# A nanobody at the surface of a bacterial tyrosine phosphatase

The target was a protein tyrosine phosphatase from Bacillales, possibly a single domain of the full protein. The binding site combined loops near its N terminus with a mostly helical surface from much later in the chain.

Target sequence: MTNELMPACLLPLQGVYNFRDMGGLRTTDGRTVKQGLLFRAAELTGLTPDDHLALEGIGLKHVFDYRNRAEAEKKPDPQIGQAVNLRVPANAGAEDQPDLDLAQMFAQGLHKQFSKDMLDRLYTDLPIRNASYKQLMELLKSPASNLPLVHHCAGGRDRTGIGSMLILLTLGVPYETVMEDYLLSNVTLAGFHRHMFDIAAQYVSMDDLREIEAAMKLQERYLNASRNRIDQEYGTFERYLEAEFGIDDEARQHIQAYCLE

The binder was a nanobody (VHH) of 121 residues.

Starting sequence: QVQLVESGGGLVQPGGSLRLSCAASGFTFSKSSMNWVRQPPGKGLEWVSDIYAKVNLETYVDSVEGRFTIIRDNDKKMVYLQMTSLKTEDTAVYYCAKDEFRGKNYVFTHEGQGTQVTVSS

Computed backbone of the complex, before any changes:
């Protein structure tokens, strides 16, 4: 029927990447995440006037930004309707690091810091005692006051992917479905990833190029590192929710009653 | 008009092999990166493999690396996916796709209905 292989959840915005509705996913108890409440995205600075019109009907209450200071200053979030822009950096240790463009990063050899090992560590560490995810989940505890929301980082894939996992698991979406949503960024960001690869090819050896491509594609192992670390630290996801976010069974049921249909 | 026509799917036992084919027309094939994307039953889209237009560099999703090989033939305007050591998890409709802009979003395009691969004992 269609000439395009485009996920139904992807909003057809002109100026931003990877803006997706997290709704429509099934839970283990047979309910479905409501559409129009929870969104994830890449950086929002490029929203066009037509994009603003398209977003007007959503009624966003919050724009939650995981980015460090340099990222946010270079590409500030716009005002979307009456939404409150809230930046809480997910990688607090990187808060003051400069944000280089892609060409500068590859020319200076800084891409070597973006290895599979670095990504494994990042995903392993981020969900544990993280002030950004604590604030995200705090908004979710009062969903009538705080939703709809969009949460985002630069690409909407790593920091946002972990946040999406936390939200979806809280709602009872099975991990296999959460993984599918995570890996969907390989589809929705394919052109951006290819563009980065084309730039890298101008600066690095063929062997480096293969390593960069392998590291830049999202893989199950990265999100698994977050999921496994939660189990290692807390035993169960339910214990993690309560210890980390104060979300006990009653709070979780309230969140689910609002977000599921 | 861009046309991508997939074929070569079928029913195969675990451990088996299949070769998918994609006939391309309506665009400058040699300048387009080509992809295989799949949709398992009841699940979302999954990127499988690509082959770069400028350099003959191939990449794969981790779950198929070492088992699948993507091949392009610019003279025949064909892209292939050679699949070996097939697993039940590989059951899906497979689509051949090229990159396309839609504003700042990059999307894959396809013209066919894909080709069904079913791996079952």
């Amino acid at each position: 029927m269609t000439n395009e292989l485009m996920p139904a959840c992807l909003l057809p915005l002109q100026g931003v990447y990877n803006f997706r509705d997290m709704g429509g996913l099934r839970t283990t108890d047979g309910r479905t995440v409501k559409q129009g409440l929870l969104f994830r995205a890449a950086e929002l600075t490029g929203l066009t006037p037509d994009d603003h019109l398209a977003l007007e009907g959503i009624g966003l209450k919050h724009v939650f930004d995981y980015r460090n200071r340099a990222e946010a200053e270079k590409k500030p979030d716009p005002q979307i309707g009456q939404a409150v822009n809230l930046r809480v950096p997910a990688n607090a240790g990187a808060e003051d690091q400069p944000d280089l463009d892609l060409a500068q990063m590859f020319a200076q050899g800084l891409h070597k810091q973006f290895s599979k090992d670095m990504l494994d560590r990042l995903y392993t560490d981020l969900p544990i005692r993280n002030a950004s995810y604590k604030q995200l989940m705090e908004l979710l505890k009062s969903p009538a006051s705080n939703l709809p929301l969009v949460h985002h980082c630069a690409g909407g894939r790593d920091r946002t992917g972990i946040g999406s996992m936390l939200i979806l698991l809280t709602l009872g979406v099975p991990y296999e479905t959460v993984m599918e949503d995570y890996l969907l960024s390989n589809v929705t960001l394919a052109g951006f990833h290819r563009h980065m690869f084309d730039i890298a090819a101008q600066y690095v050896s063929m062997d480096d190029l293969r390593e960069i491509e392998a590291a830049m594609k999202l893989q199950e192992r990265y999100l698994n590192a977050s999921r496994n670390r939660i189990d290692q630290e807390y035993g169960t996801f339910e214990r993690y929710l309560e210890a980390e976010f104060g979300i006990d069974d009653e709070a979780r049921q309230h969140i689910q009653a609002y977000c599921l249909e | 008009q861009v046309q991508l026509v997939e074929s070569g799917g079928g029913l195969v036992q675990p451990g088996g092999s299949l070769r998918l084919s994609c006939a391309a027309s309506g665009f400058t094939f040699s300048k387009s990166s080509m992809n295989w994307v799949r949709q398992p039953p009841g699940k979302g889209l999954e990127w499988v493999s690509d082959i770069y237009a400028k350099v003959n560099l191939e990449t794969y999703v981790d779950s198929v690396e070492g088992r699948f090989t993507i091949i392009r033939d610019n003279d025949k305007k064909m892209v292939y996916l050679q699949m070996t050591s097939l697993k039940t998890e590989d059951t899906a409709v497979y689509y051949c796709a090229k990159d396309e802009f839609r504003g700042k979003n990059y999307v894959f395009t396809h013209e066919g209905q894909g080709t069904q691969v079913t791996v079952s004992s």

All structures and outcomes here were computed, not measured. Each step was built on and compared with the parent sequence, meaning the best design up to that point. Numbering runs sequentially along each chain, without an antibody scheme, and residues belong to the binder unless marked as the target's.

## The framework face and CDR3

Step 1 combined p.Asp50Lys with p.Thr109Ser and, according to the prediction, made the binder worse at holding the target. Asp50 had formed a salt bridge with target Arg194, while Thr109 had only grazed target Asn3 and Glu4. The variant could not be placed reliably. Lysine facing arginine suggested charge repulsion, although this step alone could not separate the replacements. Neither was kept.

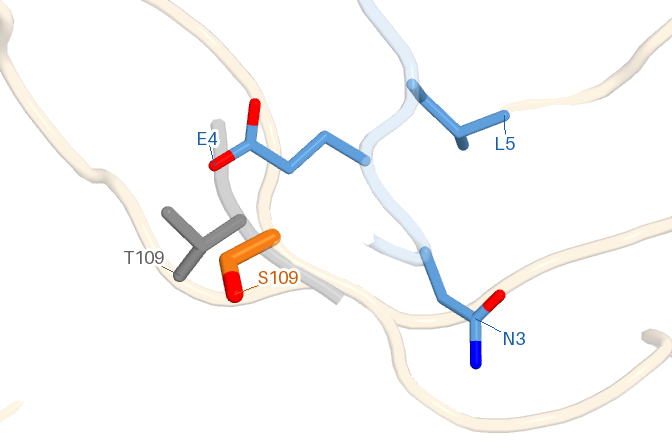
The p.Thr109Ser replacement beside target Asn3, Glu4 and Leu5, with the old side chain gray, the new one orange and target residues blue. Here and below, any dashes link polar atoms that lie close in one sampled model; a bond that most other predictions lack is treated as absent in the text.

With p.Thr109Leu, in step 2, the target was expected to be held about equally tightly. Leucine lay against target Thr2 and Glu4, making fuller contact than threonine had, and Lys54 reached target Asp198. The added contact brought no clear benefit, so the parent sequence stayed.

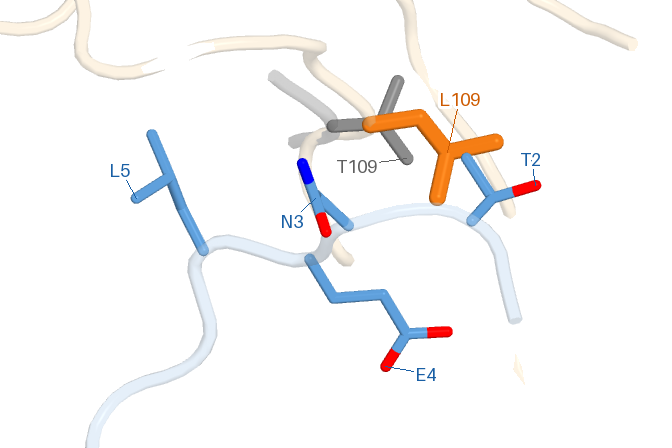
The p.Thr109Leu replacement alongside target Thr2 through Leu5.

In step 3, the p.Val107Ile and p.His110Asn variant's predicted engagement remained steady. Isoleucine kept valine's contact with target Met6 and added target Glu4. Like histidine, Asn110 packed against target Leu5 and made a backbone hydrogen bond to target Asn3. Bonds between main chains can survive a change of side chain, which probably explained the tolerance. The pair was not carried forward.

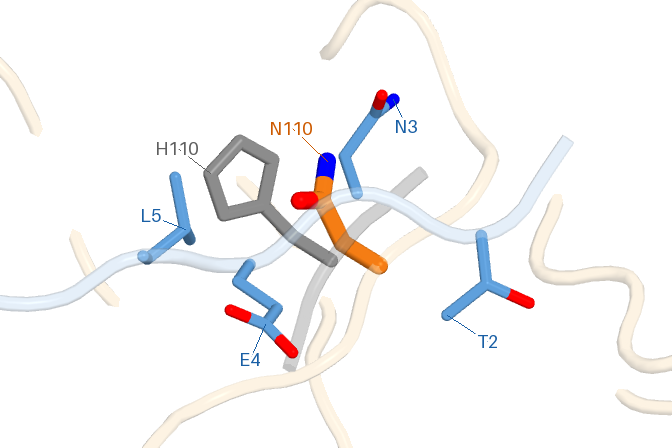
The p.His110Asn replacement beside target Thr2 through Leu5.

Step 4 paired p.Arg102Leu with p.Tyr106Phe, leaving the binder no better or worse at holding the target in the prediction. Arg102's salt bridge to target Glu4 gave way to glancing contacts with target Leu13 and Gln14, and the ring at 106 shifted from target Gly191 to Ala190. The bridge seemed dispensable, unless the other replacement had offset its loss. Both were set aside.

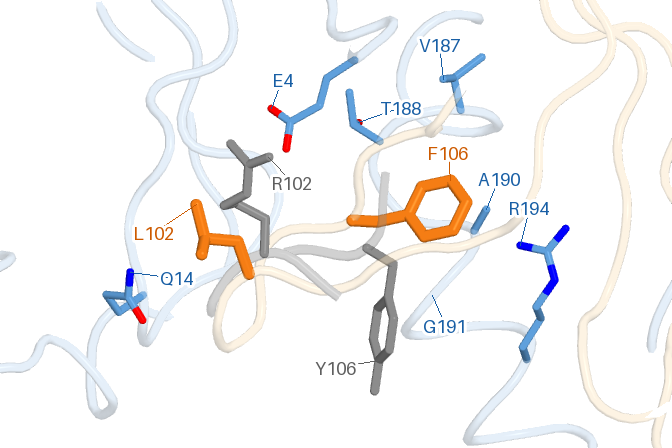
The p.Tyr106Phe and p.Arg102Leu replacements with target residues including Glu4, Gln14, Ala190 and Gly191.

Step 5 made p.Thr109Ser alone, and the modelled hold was about as tight as before. Serine skimmed target Thr2 and Asn3, as marginal a contact as threonine's. Although not retained, this replacement clarified step 1: because serine was harmless by itself, p.Asp50Lys was the likely cause of that decline.

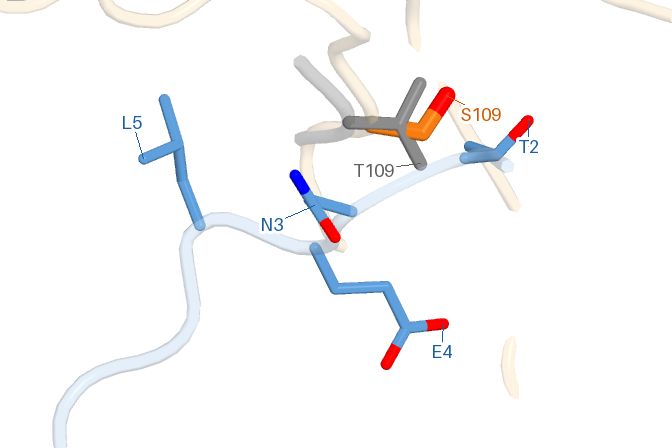
The p.Thr109Ser replacement next to target Thr2 through Leu5.

In step 6, the p.Phe108Leu variant's predicted engagement intensified. Both residues made a backbone hydrogen bond with target Leu5 and nestled among target Leu5, Val187 and Ala190. Elsewhere, Trp47, Tyr52 and Val55 gained contacts with target Asn186, Glu213 and Phe197, respectively. Ser33's packing and Asp50's salt bridge with target Arg194 were lost, as was Tyr95's contact with target Leu5. Leucine's smaller, flexible shape may have suited this hydrophobic patch and let the nanobody settle differently. The variant became the parent sequence.

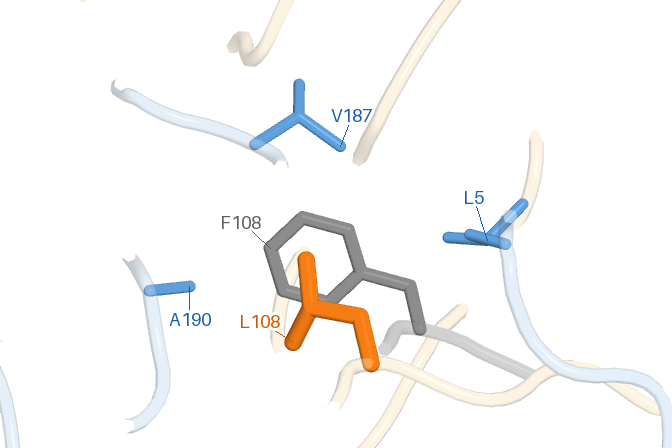
The p.Phe108Leu replacement among target Leu5, Val187 and Ala190.

## Polar contacts and the target's N-terminal loops

Step 7 introduced p.Thr59Arg and p.Arg102Leu, which were predicted to make the binder worse at holding the target. Thr59 had hydrogen-bonded to target Glu213; arginine merely packed against it, forming no salt bridge despite the opposite charges. Leu102 again gave up the bridge to target Glu4, and target Lys217 switched salt-bridge partners from Asp50 to Asp62. Step 4 made position 59 the likelier source of trouble, but neither replacement was isolated. Both were dropped.

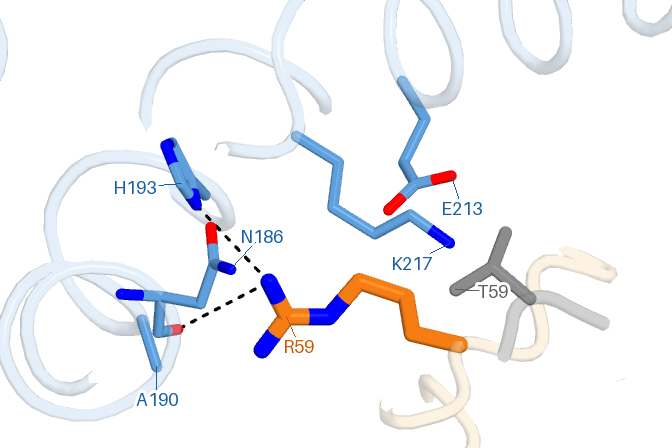
The p.Thr59Arg replacement near target His193, Glu213 and Lys217.

Had step 8's p.Asn105Glu been adopted, the target would have been held far more weakly, by the model's estimate. Asn105 had hydrogen-bonded to the backbone of target Gln14 and to target Tyr17, against which it also packed. With glutamate, no dependable binding arrangement emerged. This site plausibly could not accommodate a negative charge, which is costly to remove from water without a compensating partner.

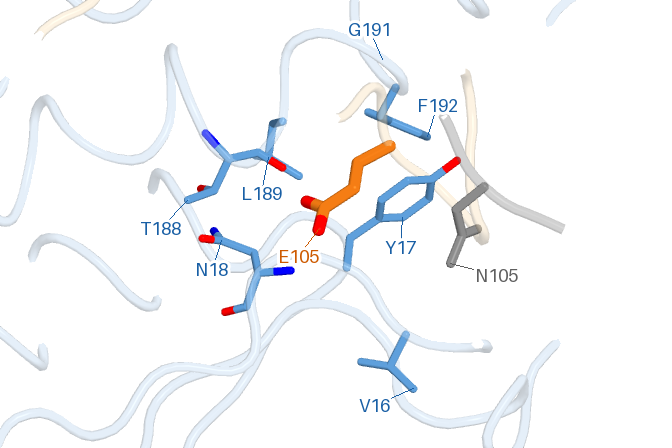
The p.Asn105Glu variant laid onto the parent's pose, near target Val16, Tyr17, Asn18 and Phe192.

In step 9, the p.Val107Ile and p.Thr109Ser variant's computed engagement stayed about level. Isoleucine rested on target Glu4 as valine had, while serine loosened threonine's packing along target Thr2 to Glu4. Both positions again appeared tolerant of conservative changes, and the parent sequence stood.

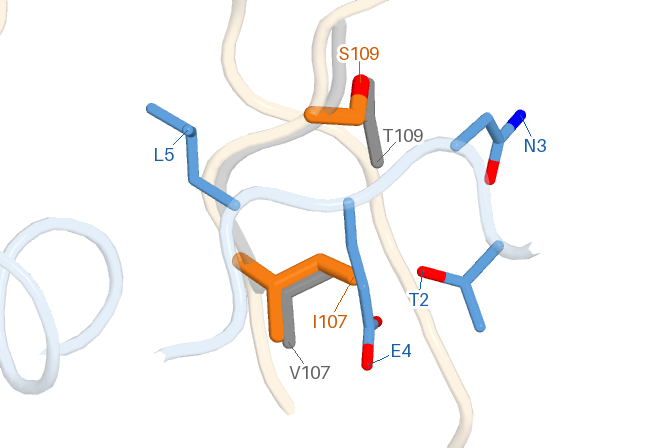
The p.Thr109Ser and p.Val107Ile replacements along target Thr2 through Leu5.

Step 10 joined p.Arg102Glu to p.Asn105Glu and, according to the prediction, made the binder far worse at holding the target. Arg102 had paired with target Glu4, and Asn105 with target Gln14 and Tyr17, but the variant's placement was too uncertain to assign contacts. Glu102 might have repelled target Glu4. However, Glu105 alone had already caused a large decline, so the discarded pair revealed little about position 102.

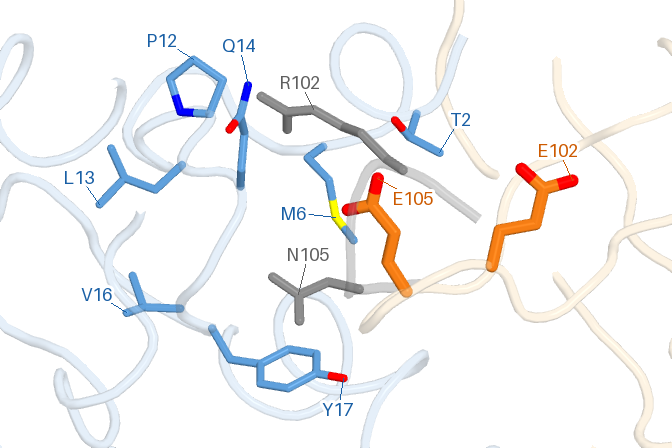
The p.Asn105Glu and p.Arg102Glu replacements with target residues including Met6, Gln14, Val16 and Tyr17.

With p.Leu108Ile, in step 11, the target was expected to be held far more weakly. Leucine had combined a backbone bond to target Leu5 with packing on target Leu5, Val187 and Ala190, whereas its isomer yielded no trustworthy complex. Isoleucine branches at the beta carbon, next to the main chain, and may have crowded the backbone pairing or fitted the patch poorly. Matching size and hydrophobicity were apparently not enough, and leucine stayed.

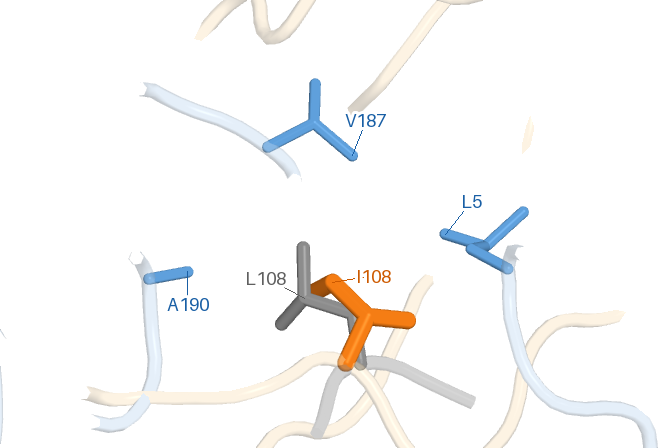
The p.Leu108Ile variant laid onto the parent's pose, among target Leu5, Val187 and Ala190.

## The target's helical face and its neighbors

In step 12, the p.Ser33Phe and p.Tyr52Ser variant's predicted engagement intensified greatly. Ser33 had scarcely reached target Arg194, whereas phenylalanine packed against target Arg194 and Phe197. Ser52 preserved tyrosine's contact with target Phe197 but lost its packing and hydrogen bond with target Glu213. Nearby, Leu57 gained target Met206 and Leu209, and Thr59 gained target Lys217. Redistributing the bulk may have seated the binder better against the helices, though the credit could not be divided. The pair entered the parent sequence.

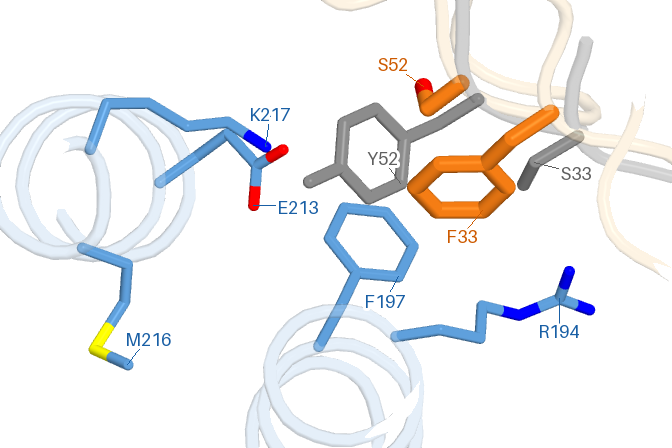
The p.Tyr52Ser and p.Ser33Phe replacements facing target Arg194, Phe197, Glu213 and Lys217.

Step 13 combined p.Phe33Tyr with p.Leu108Met, making the modelled binder far worse at holding the target. Tyrosine kept phenylalanine's contacts and added a hydrogen bond to target Asp198, while methionine retained leucine's partners. Apart from Leu57 losing target Met206, the contacts offered little explanation for so large a decline. Neither replacement was kept.

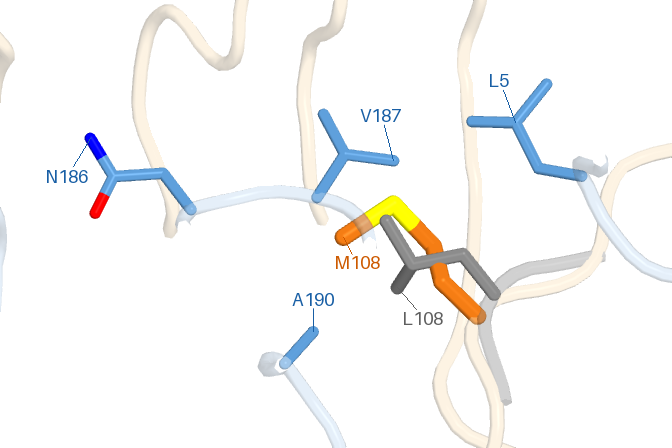
The p.Leu108Met replacement beside target Leu5, Asn186, Val187 and Ala190.

With step 14's p.Asp99Lys, the predicted hold on the target became far weaker. Asp99 had formed a salt bridge with target Arg194, and the lysine variant found no convincing position on the target. The reversal probably turned attraction into repulsion, so aspartate remained.

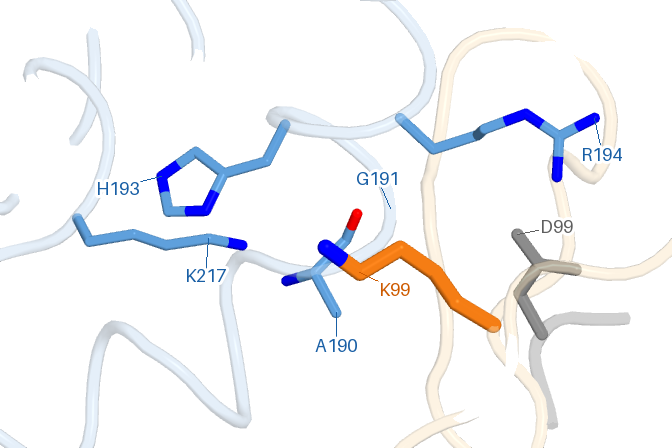
The p.Asp99Lys variant laid onto the parent's pose, near target Ala190, His193 and Arg194.

In step 15, the p.Leu57Trp and p.Thr109Val variant's computed engagement faded sharply. Leu57 had fitted against target Met206, Leu209 and Arg210, and Thr109 against target Asn3; the new complex was too uncertain to interpret. Since position 109 had accepted leucine and serine, an oversized tryptophan was the more plausible cause, though it was never tested alone. The parent sequence was unchanged.

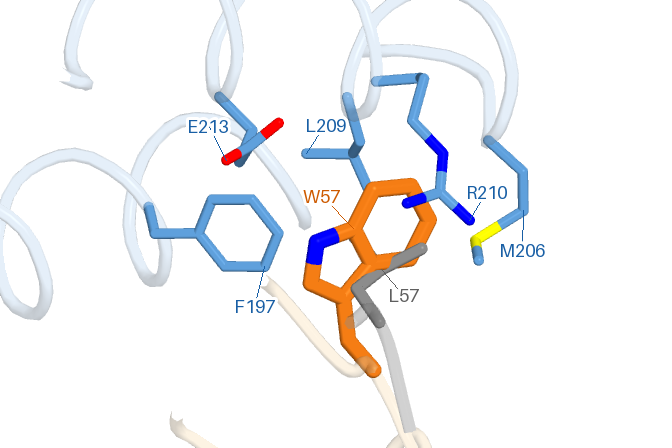
The p.Leu57Trp replacement with target Phe197, Met206, Leu209, Arg210 and Glu213.

Step 16 brought p.Asp99Glu and p.Thr109Asp, which were predicted to leave the binder far worse at holding the target. Glu99 kept the salt bridge to target Arg194 and touched target Ala190, while Asp109 only brushed target Asn3. Lys104 gained contacts with target Gln14, Gly15 and Tyr17, but Lys43 lost its bridge to target Glu180. The longer acid may have shifted CDR3, or the new charge at 109 may have sat badly near target Glu4. The pair was rejected.

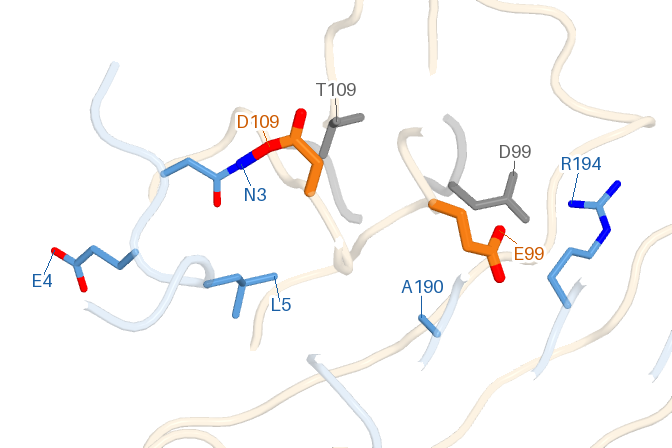
The p.Thr109Asp and p.Asp99Glu replacements with target Asn3, Glu4, Leu5, Ala190 and Arg194.

With p.Phe33Ser and p.Asn105Phe, in step 17, the target was expected to be held more tightly. Back as serine, position 33 lost target Phe197 and hardly met target Arg194. Phe105 exchanged asparagine's hydrogen bonds for packing along target Gln14, Gly15, Val16 and Tyr17. Asp99 also gained packing on target Arg194, and Tyr106 hydrogen-bonded to target Asp198. A neutral ring covering this loop plausibly suited a site where glutamate had fared badly, but neither replacement was isolated. Both were carried forward.

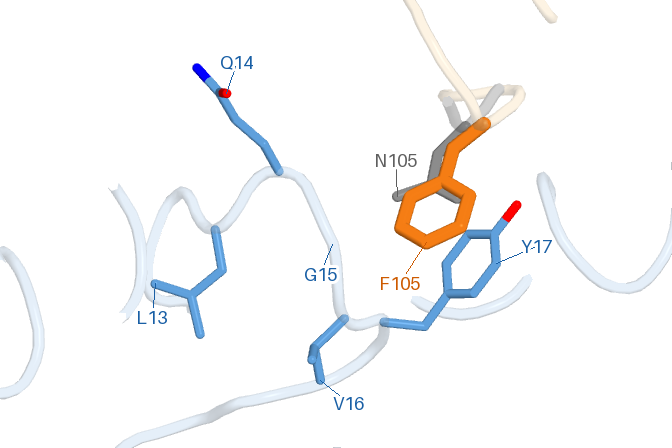
The p.Asn105Phe replacement along target Leu13 through Tyr17.

## The whole interface

The best design overall came from step 17 and differed from the start by p.Tyr52Ser, p.Asn105Phe and p.Phe108Leu. It ranked far above the starting sequence, and its interface was predicted with confidence.

Final sequence: QVQLVESGGGLVQPGGSLRLSCAASGFTFSKSSMNWVRQPPGKGLEWVSDISAKVNLETYVDSVEGRFTIIRDNDKKMVYLQMTSLKTEDTAVYYCAKDEFRGKFYVLTHEGQGTQVTVSS

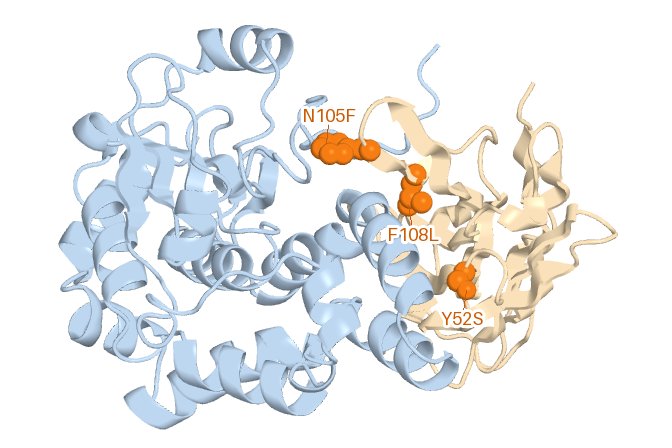
The whole final complex, with the target pale blue, the binder pale orange and side chains that differ from the start as orange spheres.

The predictions favored a CDR3 that paired its backbone, at positions 108 and 110, with target Leu5 and Asn3. Leucine was preferred at 108, ahead of phenylalanine and far ahead of isoleucine. Position 105 called for an uncharged side chain, with phenylalanine covering target Gln14 to Tyr17 in the best design.

On the helical face, the predictions favored aspartate at 99 opposite target Arg194, and aspartate over lysine at 50. The leading designs also had a small serine at 52 and leucine at 57 against target Met206 and Leu209, although that evidence came from paired replacements. A ring at 33 was not required, and positions 107, 109 and 110 accepted modest, uncharged changes without benefit.

The clearest things to avoid were lysine at 99, glutamate at 105 and isoleucine at 108, followed by lysine at 50. Tryptophan at 57, arginine at 59, and the pairs Tyr33 with Met108 and Glu99 with Asp109 were disfavored only in combinations. Overall, predicted binding followed side-chain shape and compatible charge more closely than the mere addition of contacts.